The target is a phosphohistidine phosphatase, an enzyme that removes phosphate from histidine. Its binding site surrounds a pocket formed by Arg8, His9, Arg57 and His109. Nearby lie a basic group of Lys11, Lys26 and Arg28, a loop bearing Trp14, and a nonpolar patch made of Phe85, Pro111 and Ile115.

Target sequence: MKRLILVRHGKSSWNNNLPDHKRPLKKRAYNDAKIVINAFKHFYESGASFRTSYAVRAHETAKLFKEALNVPEQDFKVLEELYTFNQNDLLSVIKSSSDKIGKLIVFGHNPAMTILVNSLGDKKIENLPTTGLCVIDFEEDSWEDLRNGKTILTLFPKNLR

The binder is a 77-residue minibinder with three helices, and its starting sequence is: MSSRRLTPEEKEELRERFTMLERIFRHQIEEEEEDADEATVEIIRQMLRRLRDYEENYDDDDLESYERFFNEITPFF

In silico complex, binder last:
């Protein structure tokens, strides 16, 4: 049994003349995070391992979740390898996770996020929006062996406003 | 990266990938239009046009060319 939670970073600014990895969150991203987190709290069980891309927008989104859900520092890690837009790279990072981890939450980027939701879960989505969250449960006991998961929850800010 | 000719299966997989990327860009345009950020919307529309132009010409047998193009547009997701 493994639980994968995929979260796309919050809505970000594009007009700051900054390198991509330094693009900051917009004000809307903080409001969307609050809405999504409040809905997710009813589902969330403690003990999830948090992993985030180092891009500012993903790291800041992950910190909003970490603080609101009281995630211990030892369960929260920034991974350079999660700064990827490619679904195969993202999947490789997920599959390399320790099997001691039963619940994994990953903060990252499209199109990799949308593609993985569709390839790993049993419900198809057209797009994982900014601050969108998807929970996929797997019967496998190893992250390396993930296949044909069940999508049990989607939380999209637009649907919760 | 490979500079070999793509198989028919690889060409079809790329076509499906292009269709999915176009759909994702359209949803992103809708999201930005909700915020009335016209400058950002125009940037994404330009990337959508670039995606469509590349798709029309991707029968180029250079997988390295595809990966280079993909890396150029993905920061706009």
């Amino acid at each position: 049994m493994k639980r994968l939670i995929l979260v796309r970073h919050g809505k970000s600014s594009w007009n700051n003349n900054l390198p991509d990895h330094k693009r900051p969150l917009k004000k809307r991203a903080y409001n969307d995070a609050k809405i999504v987190i409040n809905a997710f709290k009813h589902f969330y069980e403690s003990g999830a391992s948090f992993r985030t891309s180092y891009a500012v927008r993903a790291h800041e989104t992950a910190k909003l979740f970490k603080e609101a859900l009281n995630v211990p520092e030892q369960d929260f890690k920034v991974l350079e390898e999660l700064y990827t837009f490619n679904q195969n790279d993202l999947l490789s990072v997920i599959k390399s996770s320790s099997d001691k981890i039963g619940k994994l939450i990953v903060f990252g980027h499209n199109p990799a996020m949308t593609i993985l939701v569709n390839s790993l879960g049993d419900k198809k989505i057209e797009n994982l929006p900014t601050t969108g969250l998807c929970v996929i449960d797997f019967e496998e006991d190893s992250w390396e062996d993930l296949r044909n998961g069940k999508t049990i929850l989607t939380l999209f800010p637009k649907n919760l406003r | 990266m490979s500079s070999r000719r793509l198989t028919p299966e690889e060409k079809e997989e790329l076509r499906e990938r292009f269709t999915m990327l176009e759909r994702i860009f359209r949803h992103q345009i809708e999201e930005e239009e909700e915020d009335a950020d016209e400058a950002t919307v125009e940037i994404i529309r330009q990337m959508l046009r670039r995606l469509r132009d590349y798709e029309e010409n991707y029968d180029d047998d250079d997988l390295e060319s595809y990966e280079r193009f993909f890396n150029e547009i993905t920061p706009f997701f």

All structures and binding outcomes here are computed by a structure prediction model, not measured. Each variant is made from, and compared with, the best design so far, called the template.

## Variant 1: I43V

I43V leaves the modelled interaction about as strong as before, and the template stays. Neither isoleucine nor valine at this helix 2 position holds a steady contact with the target, so the lost methyl group seems to matter little. A new hydrogen bond from binder Glu67 to target Asn86 brings no evident gain.

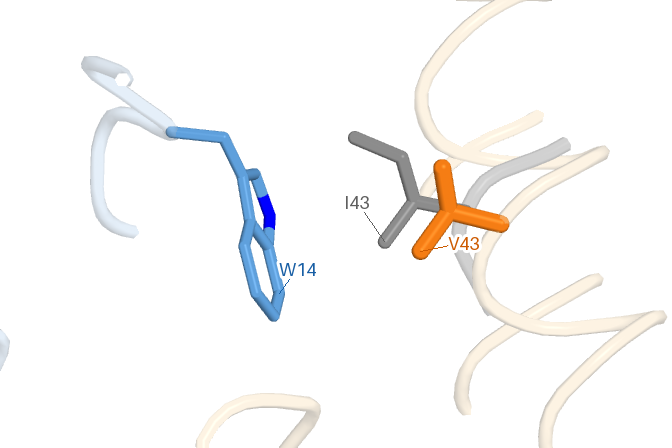
I43V beside target Trp14, with the old side chain in gray, the new one in orange and the target in blue. Only one of the repeated predictions is pictured each time, with dashes for its possible hydrogen bonds; the text counts only contacts that most of the models share.

## Variant 2: F77D

F77D is computed to be neutral and is not kept. The binder's terminal phenylalanine rests against target Asn110 and Pro111. Aspartate instead engages the pocket, forming a salt bridge with Arg8 and hydrogen bonds, through side chain or backbone, with His9, Arg57, His109 and Asn110. A carboxylate suits a pocket that handles phosphate, but these bonds may only repay the lost packing and the cost of burying a charge.

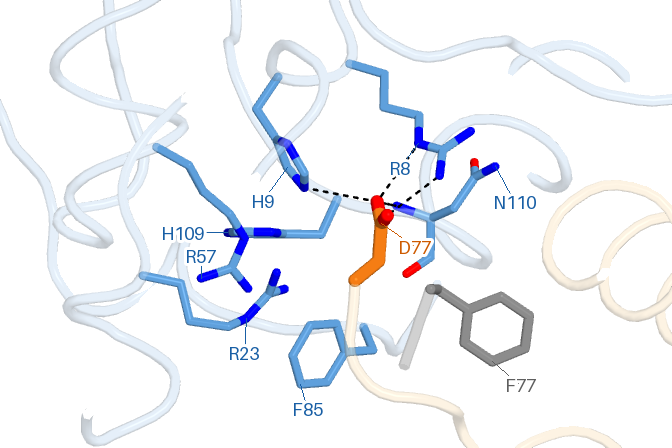
F77D with target Arg8, His9, Arg57, His109 and Asn110.

## Variant 3: D35N

With D35N, the modelled interface deteriorates sharply. In the template, binder Asp35 sits in the loop after helix 1 and pairs with target Lys11 and Arg28. Asparagine has nearly the same shape but no charge, which suggests that the charge is what counts. The variant cannot be placed reliably on the target, so its own contacts are unknown.

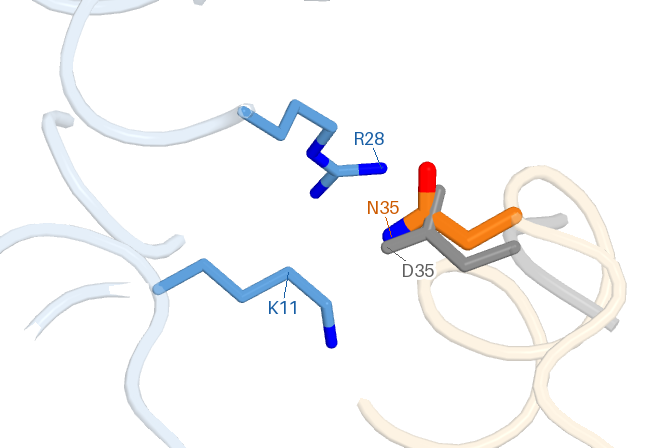
D35N with target Lys11 and Arg28.

## Variant 4: E31G

The E31G variant is far less likely to bind, by the model. Binder Glu31, in helix 1, makes a backbone hydrogen bond with target Lys11 and another hydrogen bond with Thr130. Glycine removes the side chain and may also loosen the helix, either of which could explain why no dependable binding arrangement emerges.

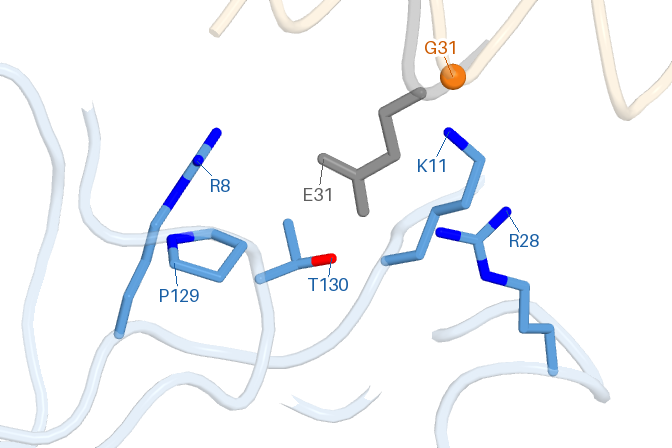
E31G among target Arg8, Lys11, Arg28, Pro129 and Thr130.

## Variant 5: E34Y

E34Y is computed to be unfavorable. At the end of helix 1, binder Glu34 forms salt bridges with target Arg28 and Lys158. A bulky, neutral tyrosine cannot replace those ion pairs, which is probably why the binder's placement becomes uncertain.

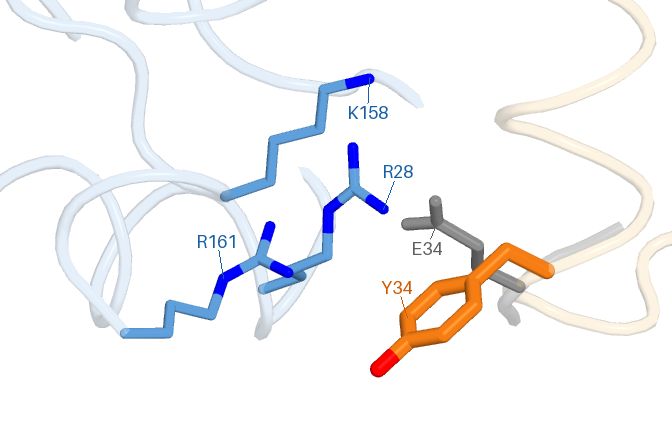
E34Y with target Arg28, Lys158 and Arg161.

## Variant 6: F77Y

The modelled interaction gets weaker with F77Y. The mutation adds a hydroxyl to the ring that lies against target Asn110 and Pro111, and the resulting complex is too uncertain to interpret. Aspartate is tolerated here, so polarity alone is an unlikely cause. The longer aromatic side chain may simply fit poorly.

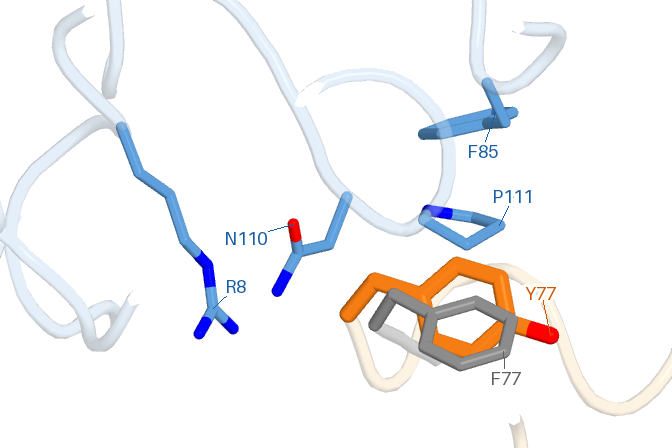
F77Y with target Arg8, Phe85, Asn110 and Pro111.

## Variant 7: P75K

Predicted binding is essentially unchanged by P75K, and the starting design remains the template. Binder Pro75, in helix 3, only grazes target Asp20, Arg23 and Phe85, and lysine is similarly loose against target Trp14, Asp20 and Arg57. Binder Phe77 gains a backbone hydrogen bond with target Arg57, to no apparent effect.

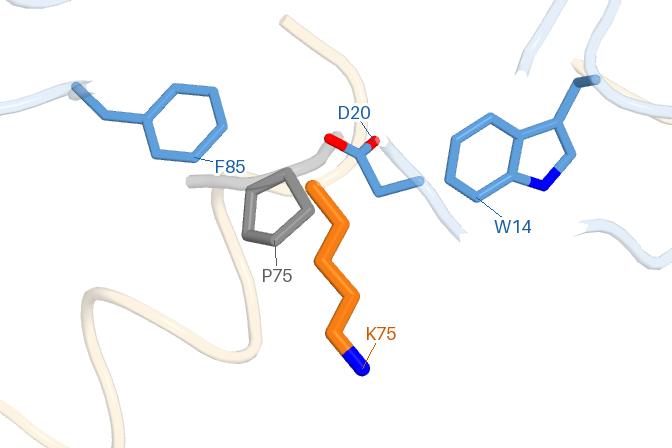
P75K near target Trp14, Asp20 and Phe85.

## Variant 8: M20Q

The modelled interface improves with M20Q, and this variant becomes the template. Binder Met20, in helix 1, packs against target Ile115, whereas glutamine only brushes Ile115 and Asn118. Elsewhere, target Trp14 gains a hydrogen bond with binder Glu32 and loses its packing with binder Phe76. An amide may suit this border between nonpolar and polar surface, though the local contacts do not clearly explain the gain.

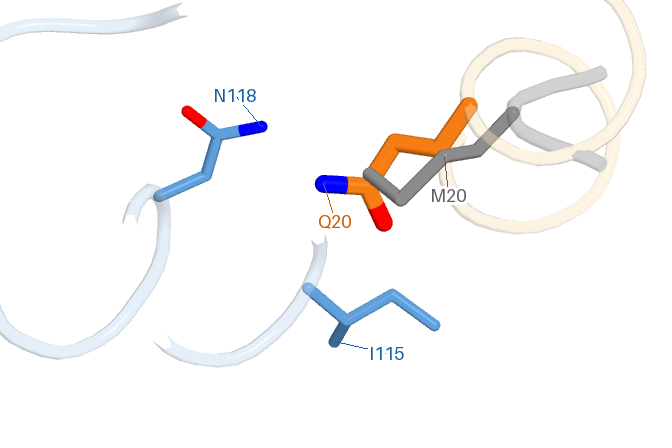
M20Q with target Ile115 and Asn118.

## Variant 9: Q20I

The Q20I variant is predicted to bind more weakly, so glutamine stays. Isoleucine restores the packing against target Ile115, and the changes at target Trp14 reverse: binder Phe76 returns and the bond from binder Glu32 disappears. Binder Phe70 also loses contact with target Asn86. Both methionine and isoleucine fare worse than glutamine, so covering Ile115 with a hydrophobic side chain seems to offer no net benefit.

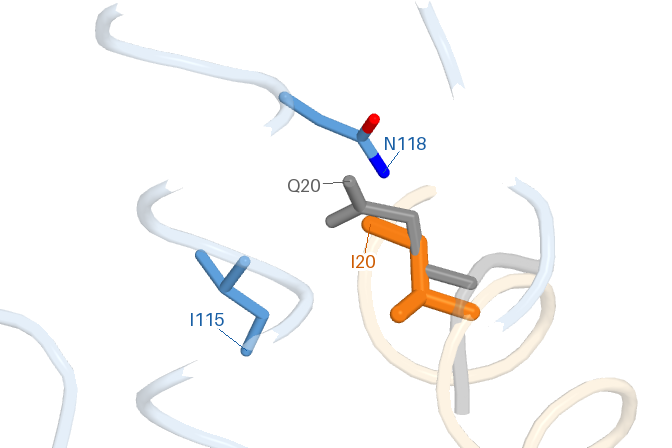
Q20I with target Ile115 and Asn118.

## Variant 10: E34M

With E34M, the modelled interaction gets much weaker. Methionine is long and flexible like glutamate, but it cannot form the salt bridges to target Arg28 and Lys158, and the binder has no reliable placement. Two quite different neutral residues have now lost ground here, which points to a need for the negative charge.

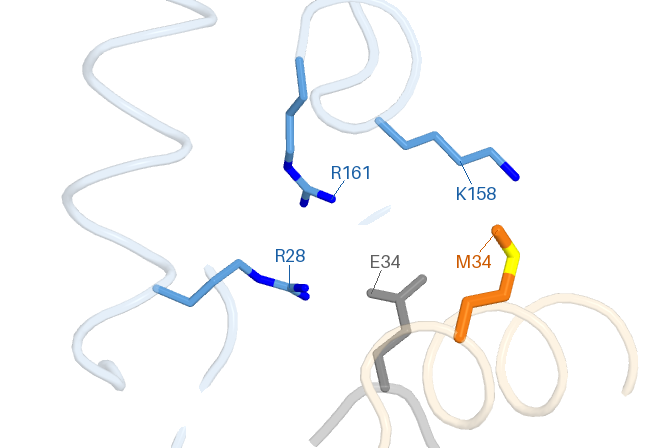
E34M with target Arg28, Lys158 and Arg161.

## Variant 11: R17Q, Q20L and E30R

Together, the helix 1 mutations R17Q, Q20L and E30R are computed to be unfavorable. Binder Gln17 gives up most of arginine's contact with target Ile115, while Leu20 settles against that residue. Position 30 has no steady partner before or after. Binder Pro75 and Phe76 gain contacts, but Glu31 loses its hydrogen bonds with target Lys11 and Thr130. The result fits the pattern for hydrophobic residues at position 20, although the charge reversal beside Glu31 or the loss of Arg17 could equally be responsible.

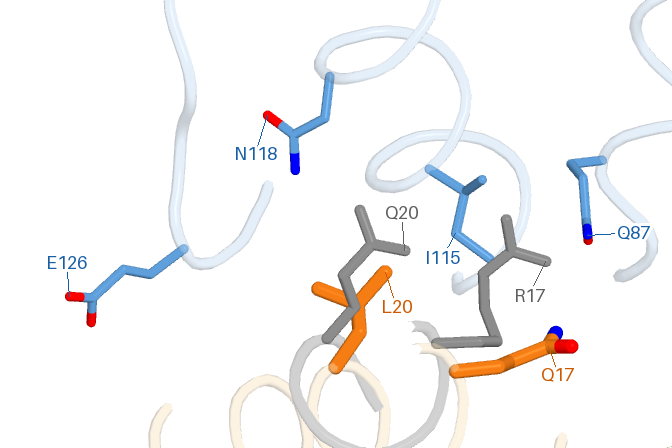
Q20L and R17Q with target Gln87, Ile115, Asn118 and Glu126.

## Variant 12: T40G

The modelled interaction gets stronger with T40G, which joins M20Q in the template. Binder Thr40, in helix 2, packs against target Trp14, and glycine hardly reaches it. However, binder Glu32 and Ile43 now pack against the indole ring, and binder Asp37 pairs with target Lys11. Removing the branched side chain plausibly lets the neighbors close around Trp14. This seems to outweigh losing the backbone bond from Glu31 to target Lys11 and the packing of Thr74 against target Phe85.

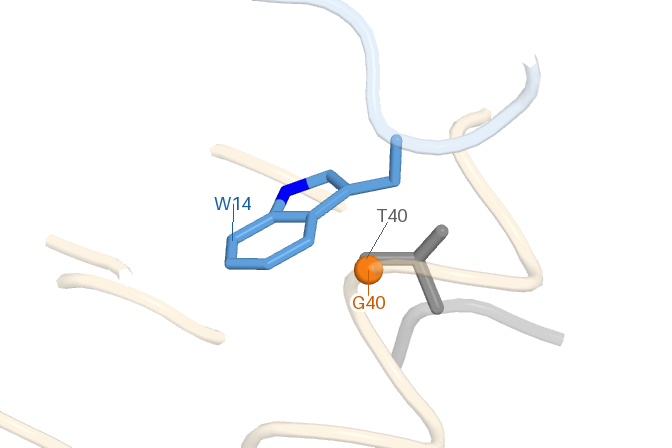
T40G beside target Trp14.

## Variant 13: E22S, I43V and E56P

Combining E22S, I43V and E56P makes no appreciable difference to predicted binding, and none is carried forward. Binder positions 22 and 56 have no lasting target contact, and valine meets target Trp14 as isoleucine does. Small shifts elsewhere, including a hydrogen bond from binder Arg17 to target Gln87, yield no net gain.

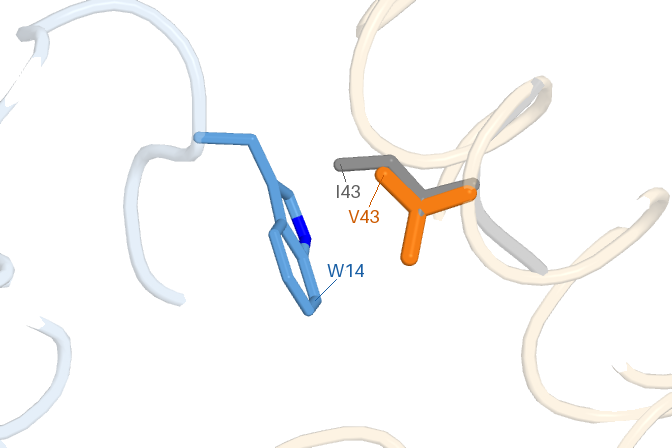
I43V from the triple mutation, beside target Trp14.

## Variant 14: I43V

On its own, I43V is again computed to be neutral, and the template is unchanged. Unlike in the starting design, position 43 now contacts target Trp14, but either branched hydrophobic side chain appears sufficient.

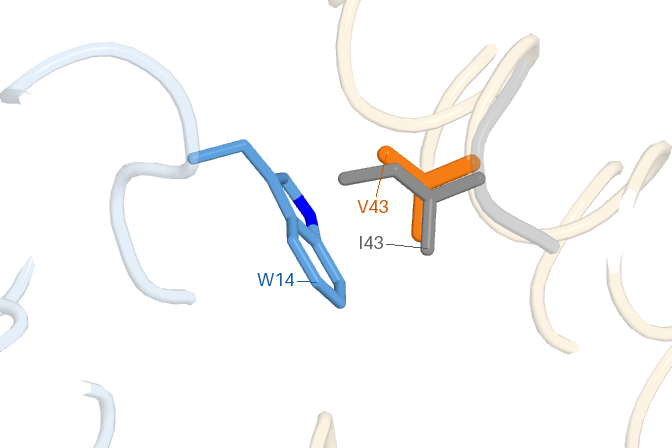
I43V alone, beside target Trp14.

## Variant 15: F25V, I43V and L48R

The variant carrying F25V, I43V and L48R is predicted to bind much more tightly and becomes the template. Val43 keeps the contact with target Trp14, while binder positions 25 and 48 have no steady target contact before or after. Binder Gln20 gains a hydrogen bond with target Asn118, and Glu31 packs against target Lys11 and recovers its backbone bond there. Meanwhile, binder Glu32 and Asp37 lose their salt bridges to that lysine, and binder Arg17 leaves target Ile115.

Since I43V alone is neutral, the gain appears to require F25V, L48R or both, perhaps in concert with Val43. They might alter how the helices sit together, but the contacts do not establish a cause.

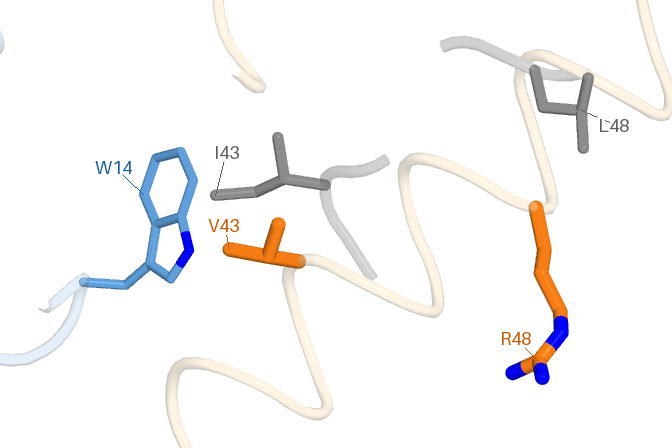
I43V and L48R, with target Trp14.

## Variant 16: H27Y, D35W and A39Y

The modelled interface deteriorates when H27Y, D35W and A39Y are introduced together. Both tyrosines keep the existing partners: target Glu126 and Asn127 for position 27, and target Trp14 and Asn15 for position 39. Binder Asp35, however, bridges target Lys11 and Lys26 in this template, and tryptophan merely skims Lys26 and Arg28. Binder Glu31 also loses its backbone bond with target Lys11. Given the D35N result, the lost charge is the likeliest cause, though this variant does not isolate it.

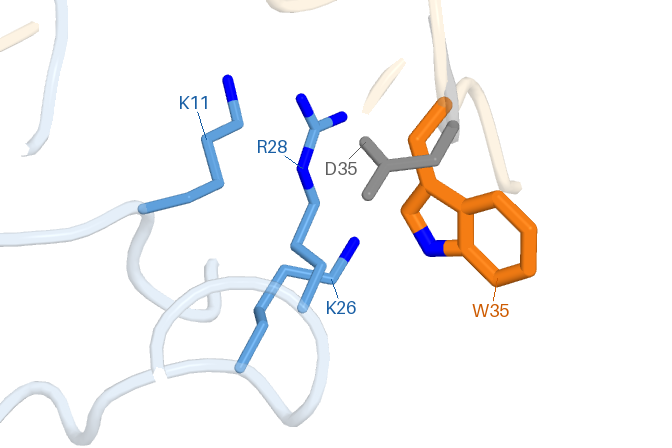
D35W with target Lys11, Lys26 and Arg28.

## Variant 17: F76I

With F76I, the design is less likely to bind, by the model, and the template stays. Both side chains at this helix 3 position make only glancing contact with target Trp14, so the local contacts do not explain the loss. Farther away, binder Glu31 pairs with target Arg8, and binder Asp37 bonds with target Ser13 and Trp14. At the same time, target Lys11 loses its packing with Glu31 and its salt bridge with Asp35, which may be the greater cost.

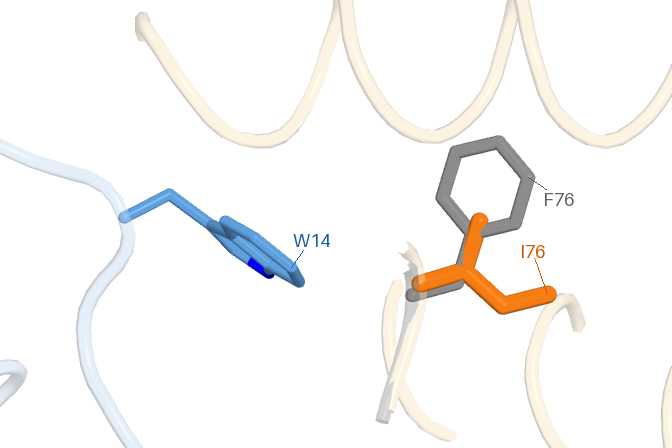
F76I near target Trp14.

## What the predictions favor

The best design is variant 15, which carries M20Q, F25V, T40G, I43V and L48R. Its modelled interface is confident, and it is predicted to bind much more tightly than the starting design.

Final sequence: MSSRRLTPEEKEELRERFTQLERIVRHQIEEEEEDADEAGVEVIRQMRRRLRDYEENYDDDDLESYERFFNEITPFF

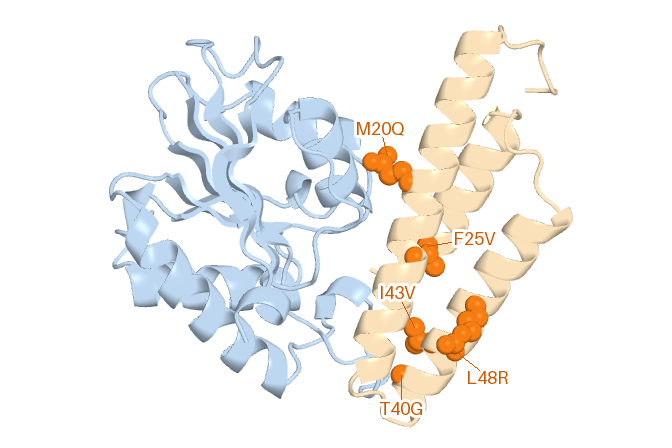
The final complex, with the target in pale blue, the binder in pale orange and the side chains that differ from the start as orange spheres.

Above all, the predictions favor acidic residues at the end of helix 1 and in the following loop. Binder Glu31 engages target Lys11 and Thr130, Glu34 pairs with target Arg28, and Asp35 bridges target Lys11 and Lys26. Every variant that removes one of these acids is predicted to bind more weakly.

The target's Phe85 and Pro111 patch takes largely nonpolar side chains, supplied by binder Leu21, Ile24, Phe70, Thr74 and Phe77. Polar residues complete the interface, with binder His27 bonding to target Glu126, Gln28 to target Arg8, and Gln20 to target Asn118. Around target Trp14, the model favors room at binder position 40, where glycine does better than threonine, and accepts either valine or isoleucine at 43. Binder Val25 and Arg48 are best kept together with Val43, since their separate contributions are unknown.

The predictions argue against neutral residues at binder positions 31, 34 and 35, hydrophobic residues at 20, isoleucine at 76 and tyrosine at 77. Extra contacts alone are a poor guide: aspartate at 77 builds a rich polar network for no predicted gain, while removing the side chain at 40 improves the modelled interface.